Shaping a minibinder against a PTS sugar transporter subunit

The target is PTS sugar transporter subunit IIA from Hyphomicrobiales, possibly a single domain of it: MKQTVIIRISDLLTPQDIEVNLDVPTKSEALDHLASRASAALGIDKAGILSKLHAREALGSTGVGSGVALPHSADVAINAAISCGETDTPVRPYVALARLARPVEFDALDTMPVDIVFLMLTPKGNTAEALRILAAAARILRSPRFCAALRKASTGSEAYAALVDEELFSGPSGDGTRRVA

The starting binder is a 64-residue minibinder: MPEKYRKKFKKAKKKLKKYEEEFKEETKEFMDYLDEYEKNGEVREEDILWAIAVMIQFGDLLNQ

Co-folded model of the target and the binder:
Amino acid sequence: MKQTVIIRISDLLTPQDIEVNLDVPTKSEALDHLASRASAALGIDKAGILSKLHAREALGSTGVGSGVALPHSADVAINAAISCGETDTPVRPYVALARLARPVEFDALDTMPVDIVFLMLTPKGNTAEALRILAAAARILRSPRFCAALRKASTGSEAYAALVDEELFSGPSGDGTRRVA
Amino acid sequence: MPEKYRKKFKKAKKKLKKYEEEFKEETKEFMDYLDEYEKNGEVREEDILWAIAVMIQFGDLLNQ
Repeated sequence: MKQTVIIRISDLLTPQDIEVNLDVPTKSEALDHLASRASAALGIDKAGILSKLHAREALGSTGVGSGVALPHSADVAINAAISCGETDTPVRPYVALARLARPVEFDALDTMPVDIVFLMLTPKGNTAEALRILAAAARILRSPRFCAALRKASTGSEAYAALVDEELFSGPSGDGTRRVA
Repeated sequence: MPEKYRKKFKKAKKKLKKYEEEFKEETKEFMDYLDEYEKNGEVREEDILWAIAVMIQFGDLLNQ
């Protein structure tokens, strides 16, 4: 029997990767802003990231309901070149989380506007890990408790703490203990 | 289910069936909501729409 792979979103990002009160008026500007931050973090061309995100959105909205969207794109040139590219270290997907200052239209299935955006950029050949990350994000962002905390957060650090708390609350109950620090 | 997503959902569900064992734990919750709805319609509409939307994202990801 294969062991369950456990994905914790808090292991994939830092408090700086979570923006709260992001004030953008449209879906396009939300994606533009997130692509800009990803470009800075990854050291890769913003226009390339944005083009791939738009191409994916054109196939059908990534708005999944209840104010949440999961924009993502594959085959992004995320590499270890910044760390001199000589390692066999697996390149992982880039993720970021934003709570918008106001909901924006996203053509979501439930027709509600979106105020929580989880961005994922996947390197070539990383489909299994990307699916597991997307599933973990969908599970935690389905939580009304976490979404309320995220919508209330004043800083990325507060949002990150809420994420960690939610993962402990919802995580595997090895000893059934929820630890806050 | 909005009619414009019906075809995409069927395609996503068929694609995910090929990977059922590999991603069973990742997809189980969403499939359970869909199964309950098909059997007796006792699941809230918002949970069904969520499950459908997420399964479509999985199907699109597996197409890449």

The site combines a helical stretch of the target, from Thr127 to Arg142, with loops around Val64 and Leu109 and a strand carrying His72. The binder meets it with two helices. Every structure and outcome here is a computed prediction, with no experiment behind it. Each step mutates the incumbent, the best design so far, and is judged against it.

Step 1. With aspartate in place of the binder's Phe23 and leucine in place of Phe30, is predicted binding better or worse?

Result: far worse. Phe23 rests against the target's Ala128, Leu131 and Arg132, while Phe30 only grazes Ala138. The variant cannot be placed with confidence. A small charged group probably covers that surface poorly, though either mutation could be responsible.

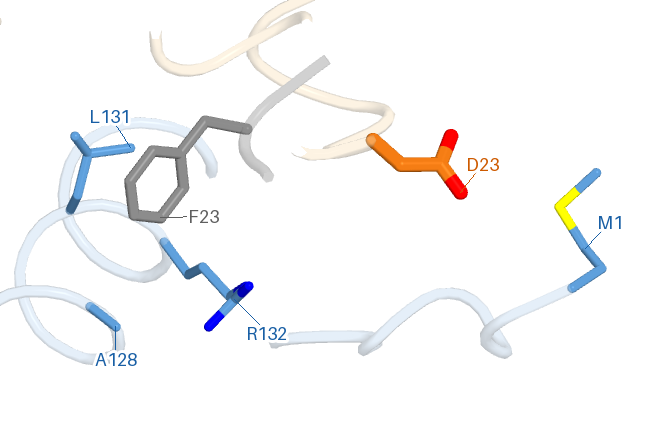
Aspartate in place of Phe23, overlaid on the earlier pose near target Ala128, Leu131 and Arg132, with the old side chain gray, the new one orange and target residues blue. In every panel, a dashed line is a polar contact in that particular model; the description keeps to bonds found in a majority of the models.

Step 2. Do tryptophan in place of Tyr5 and leucine in place of Asp47 help or hurt?

Result: neutral, by prediction. The larger ring keeps the target's Leu109 and reaches Gly60 and Ser61, while Leu47 gives up a salt bridge to Arg142. The effects may cancel, or both may be small. The starting design stays.

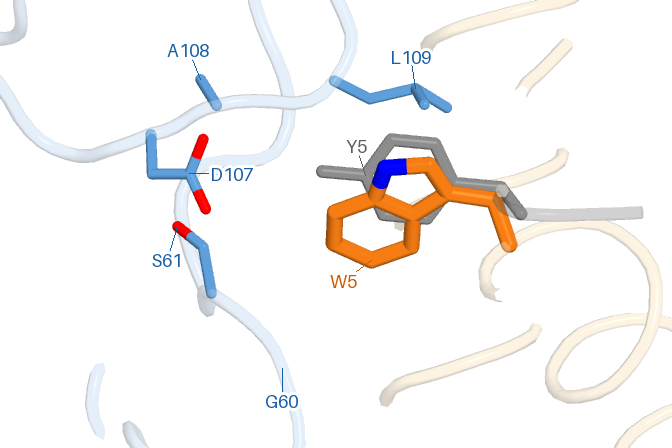
Tryptophan in place of Tyr5, with target Gly60, Ser61 and Leu109.

Step 3. Does isoleucine in place of Leu49 gain or lose predicted affinity?

Result: neither, so Leu49 stays. Both side chains lie against the target's Leu109 and Asp110, which seem indifferent to where the chain branches.

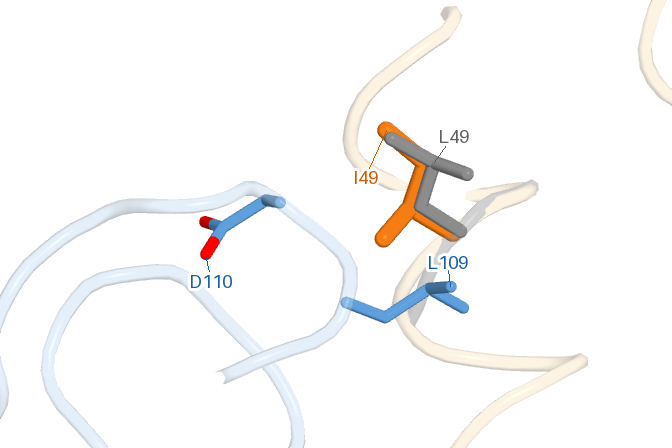
Isoleucine in place of Leu49, with target Leu109 and Asp110.

Step 4. How does modelled binding fare with aspartate in place of Tyr5 and tyrosine in place of Leu62?

Result: it drops. Asp5 lets go of the target's Leu109, and Tyr62 merely brushes Thr127 and Leu131, where leucine sat against Leu131. Both changes thin out hydrophobic contact, a plausible cause that cannot be assigned to either alone.

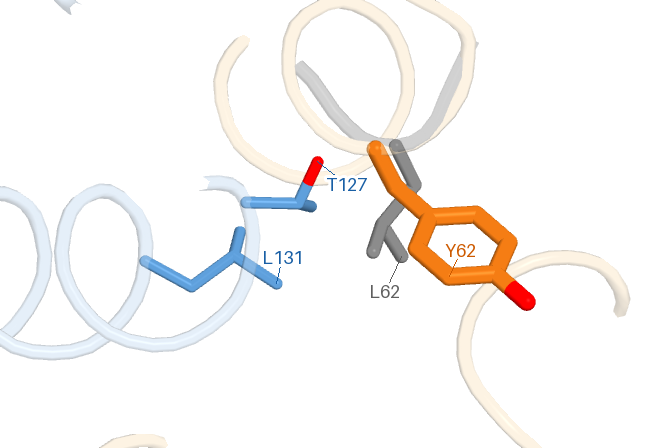
Tyrosine in place of Leu62, with target Thr127 and Leu131.

Step 5. Is tyrosine in place of Trp50 helpful, harmful or neutral?

Result: it helps in the prediction and becomes the incumbent. Tyrosine keeps the target's Val64, Gly65, Ala138 and Arg142, gives up Val68 and Leu141, and adds a hydrogen bond to the backbone of Ala138. A smaller ring with a polar tip apparently suits this pocket. The binder's Glu29 and Phe30 also settle against Arg139 and Ala138, respectively.

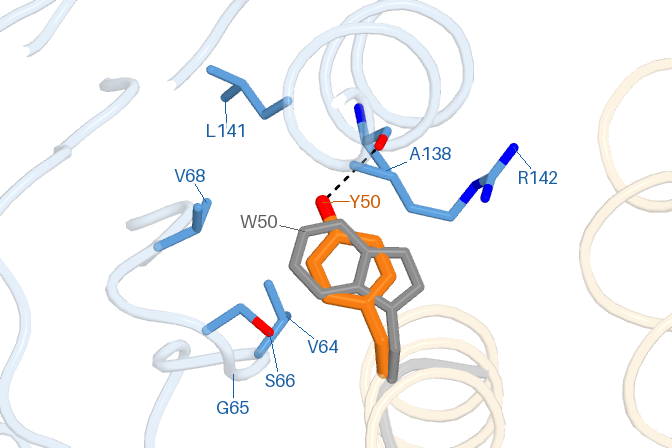
Tyrosine in place of Trp50, with target Val64, Gly65, Ala138 and Arg142.

Step 6. What happens to predicted affinity with lysine in place of Ala53?

Result: it falls sharply, and no reliable pose emerges. Alanine fits against the target's Val64 and Leu109, where a long, charged chain probably finds neither room nor water.

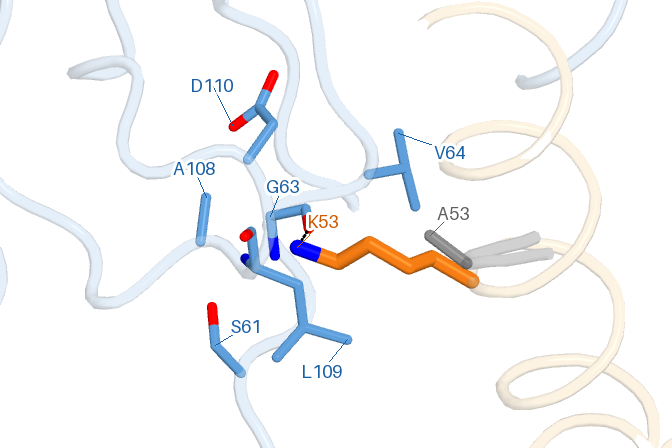
Lysine in place of Ala53, with target Val64 and Leu109.

Step 7. Is tyrosine in place of Ala51 expected to bind better or worse?

Result: worse. Alanine has no lasting contact, whereas tyrosine leans on the target's Arg142 and hydrogen-bonds to it. However, the binder's Glu26 loses its packing with Ala135, and Glu29 with Arg139. The added bulk may nudge the first helix away.

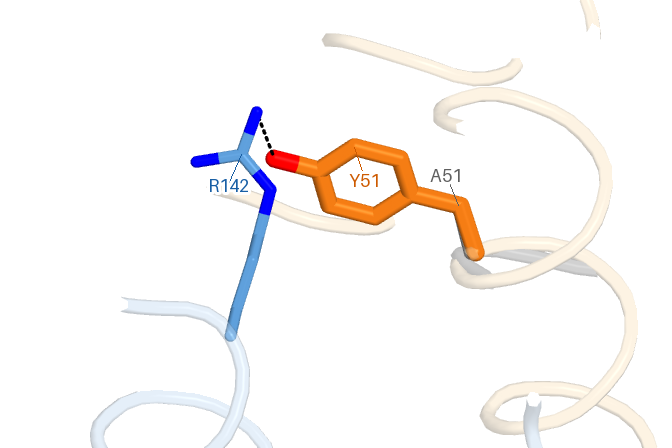
Tyrosine in place of Ala51, with target Arg142.

Step 8. Does aspartate in place of Tyr50 help or hurt?

Result: it hurts the prediction badly, leaving the pose uncertain. Aspartate is likely too short and too charged to fill the space that tryptophan or tyrosine occupies between the target's Val64 and Ala138, even with Arg142 nearby.

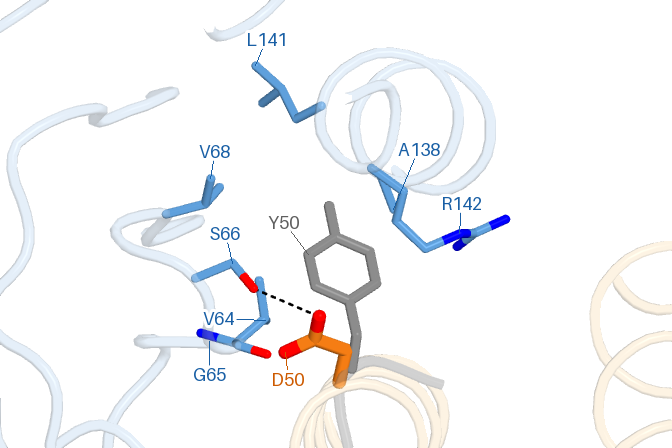
Aspartate in place of Tyr50, with target Val64, Ala138 and Arg142.

Step 9. Is computed affinity gained or lost with leucine in place of both Phe30 and Gln57?

Result: much is lost. Leu30 leaves the target's Ala138 and Arg139. Leu57 reaches Leu70 and Leu134 but forfeits glutamine's hydrogen bonds to Arg56, His72 and the Ser61 backbone. Leu30 also appears in step 1, which makes it a suspect, although it is never tested alone.

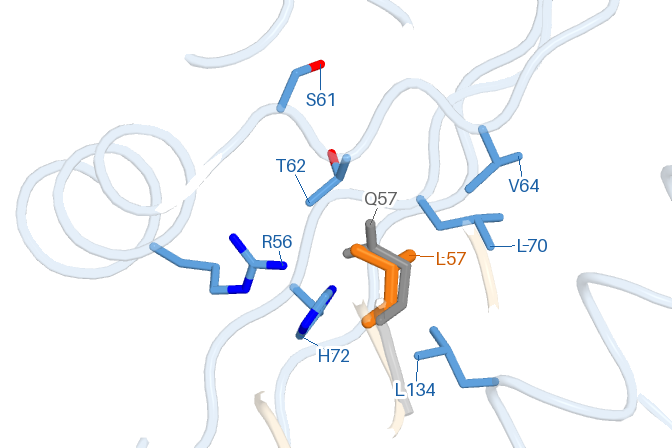
Leucine in place of Gln57, with target Arg56, Ser61, Leu70, His72 and Leu134.

Step 10. With aspartate in place of Glu22, does predicted binding rise or fall?

Result: it falls. A backbone hydrogen bond between Glu22 and the target's Arg132 gives way to a salt bridge with the target's Lys2, and the binder's Glu29 loses its salt bridge to Arg142. The shorter side chain may shift how this helix sits.

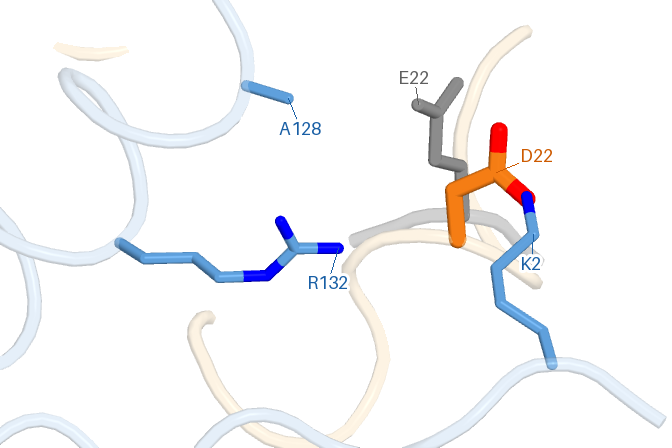
Aspartate in place of Glu22, with target Lys2 and Arg132.

Step 11. How do phenylalanine in place of Gln57 and glutamate in place of Asp60 rate?

Result: they hurt greatly in the model. Phe57 trades hydrogen bonds for contact with the target's Leu70 and Leu134. Glu60 keeps the Arg56 salt bridge and adds a hydrogen bond to His72. Farther off, the binder's Tyr5, Lys8 and Glu26 lose contacts, suggesting that two larger side chains together disturb the fit.

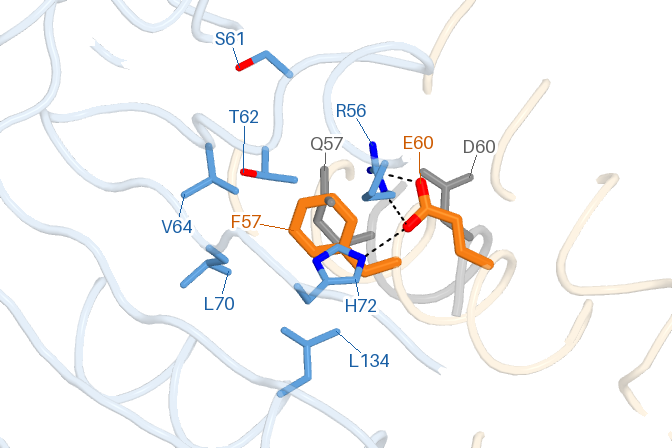
Phenylalanine in place of Gln57 and glutamate in place of Asp60, with target Arg56, Leu70, His72 and Leu134.

Step 12. Does phenylalanine in place of Tyr33 raise or lower expected affinity?

Result: it lowers it steeply. The ring still lies against the target's Arg142, but without the hydroxyl its hydrogen bond is gone. A polar partner for this arginine seems valuable, though the drop is large for so small a change.

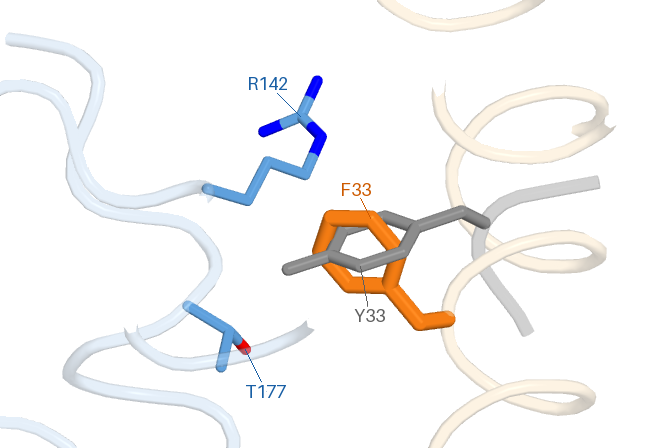
Phenylalanine in place of Tyr33, with the old binder overlaid on the new pose near target Arg142.

Step 13. Is modelled binding better or worse with tyrosine in place of Phe30 and tryptophan in place of Tyr33?

Result: better, and both carry forward. Tyr30 touches the target's Ala138 and Arg139 more lightly than phenylalanine does. Trp33 lies against Arg142 without a hydrogen bond, so that bond from position 33 is not indispensable. A broader ring against the flat end of arginine may compensate, but neither mutation can be credited separately.

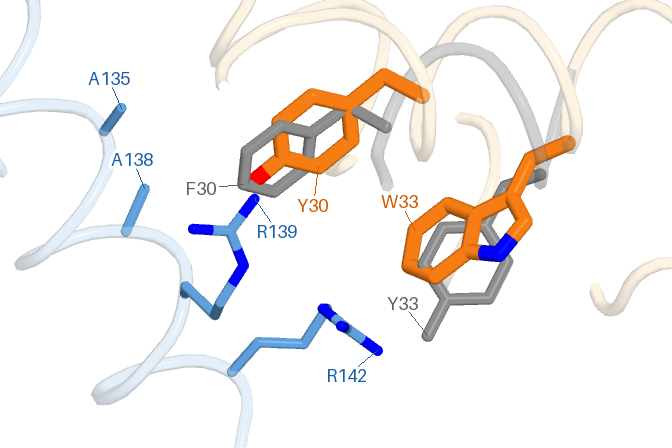
Tyrosine in place of Phe30 and tryptophan in place of Tyr33, with target Ala138, Arg139 and Arg142.

Step 14. Does leucine in place of Met55 help, hurt or do nothing?

Result: it is predicted to help, and joins the incumbent. Neither residue holds a steady contact with the target. Nearby, the binder's Gln57 swaps its hydrogen bond to His72 for simple packing. The contacts do not explain the gain, which might come from packing within the binder.

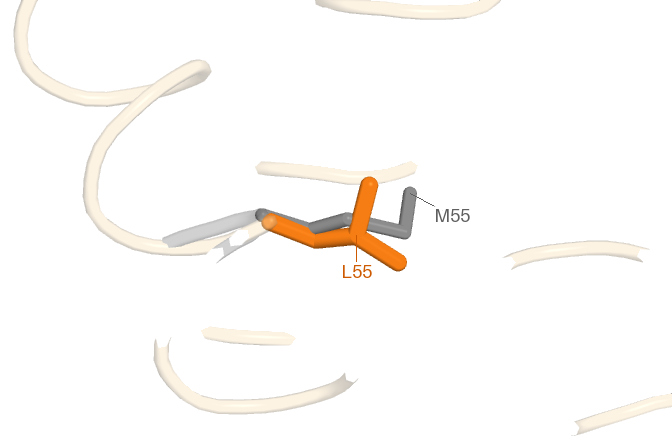
Leucine in place of Met55, with no target residue close enough to draw.

Step 15. With lysine in place of Glu46 and phenylalanine in place of Gln57, is predicted affinity gained or lost?

Result: neither, so the incumbent stands. Lys46 just skims the target's Ser66. Phe57 again exchanges hydrogen bonds for contact with Leu70 and Leu134. Position 57 can therefore accept a ring, and the drop in step 11 may reflect Glu60, the pairing or the earlier background.

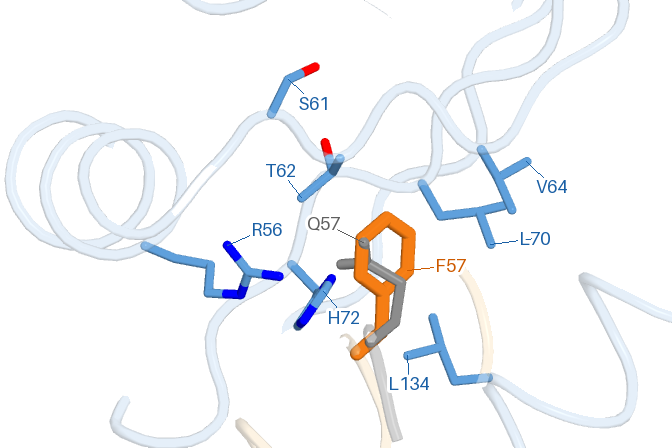
Phenylalanine in place of Gln57, with target Ser61, Leu70, His72 and Leu134.

The best design comes from step 14 and carries Tyr30, Trp33, Tyr50 and Leu55. It is predicted to bind far better than the start, with a confidently modelled interface in which Tyr30 now hydrogen-bonds to the target's Arg142.

Its sequence is: MPEKYRKKFKKAKKKLKKYEEEFKEETKEYMDWLDEYEKNGEVREEDILYAIAVLIQFGDLLNQ

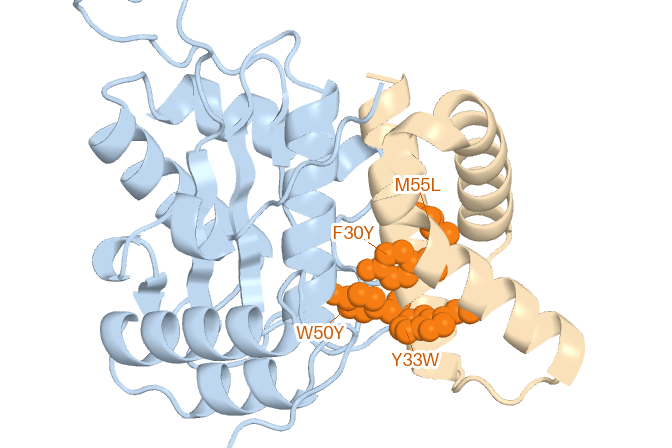
The final complex, with the target pale blue, the binder pale orange and side chains that differ from the start as orange spheres.

For this target, the predictions favor tyrosine at binder position 50, between the target's Val64 and Ala138, with a small alanine at 53. They favor tyrosine at 30 paired with tryptophan at 33 around Arg142, and leucine at 55, away from the target. Hydrophobic binder residues at 23, 58, 61 and 62 cover the target's Leu131, and those at 5, 49 and 52 cover Leu109. The binder's acidic Glu26, Glu29 and Asp60 meet the target's arginines, though several of these positions are never varied. At 57, glutamine supplies hydrogen bonds, and phenylalanine can be tolerated.

The predictions argue against aspartate at 22 or 50, lysine at 53, tyrosine at 51 and phenylalanine at 33. Aspartate at 5 or 23, leucine at 30 or 57, glutamate at 60 and tyrosine at 62 also call for caution, though each is seen only alongside another mutation.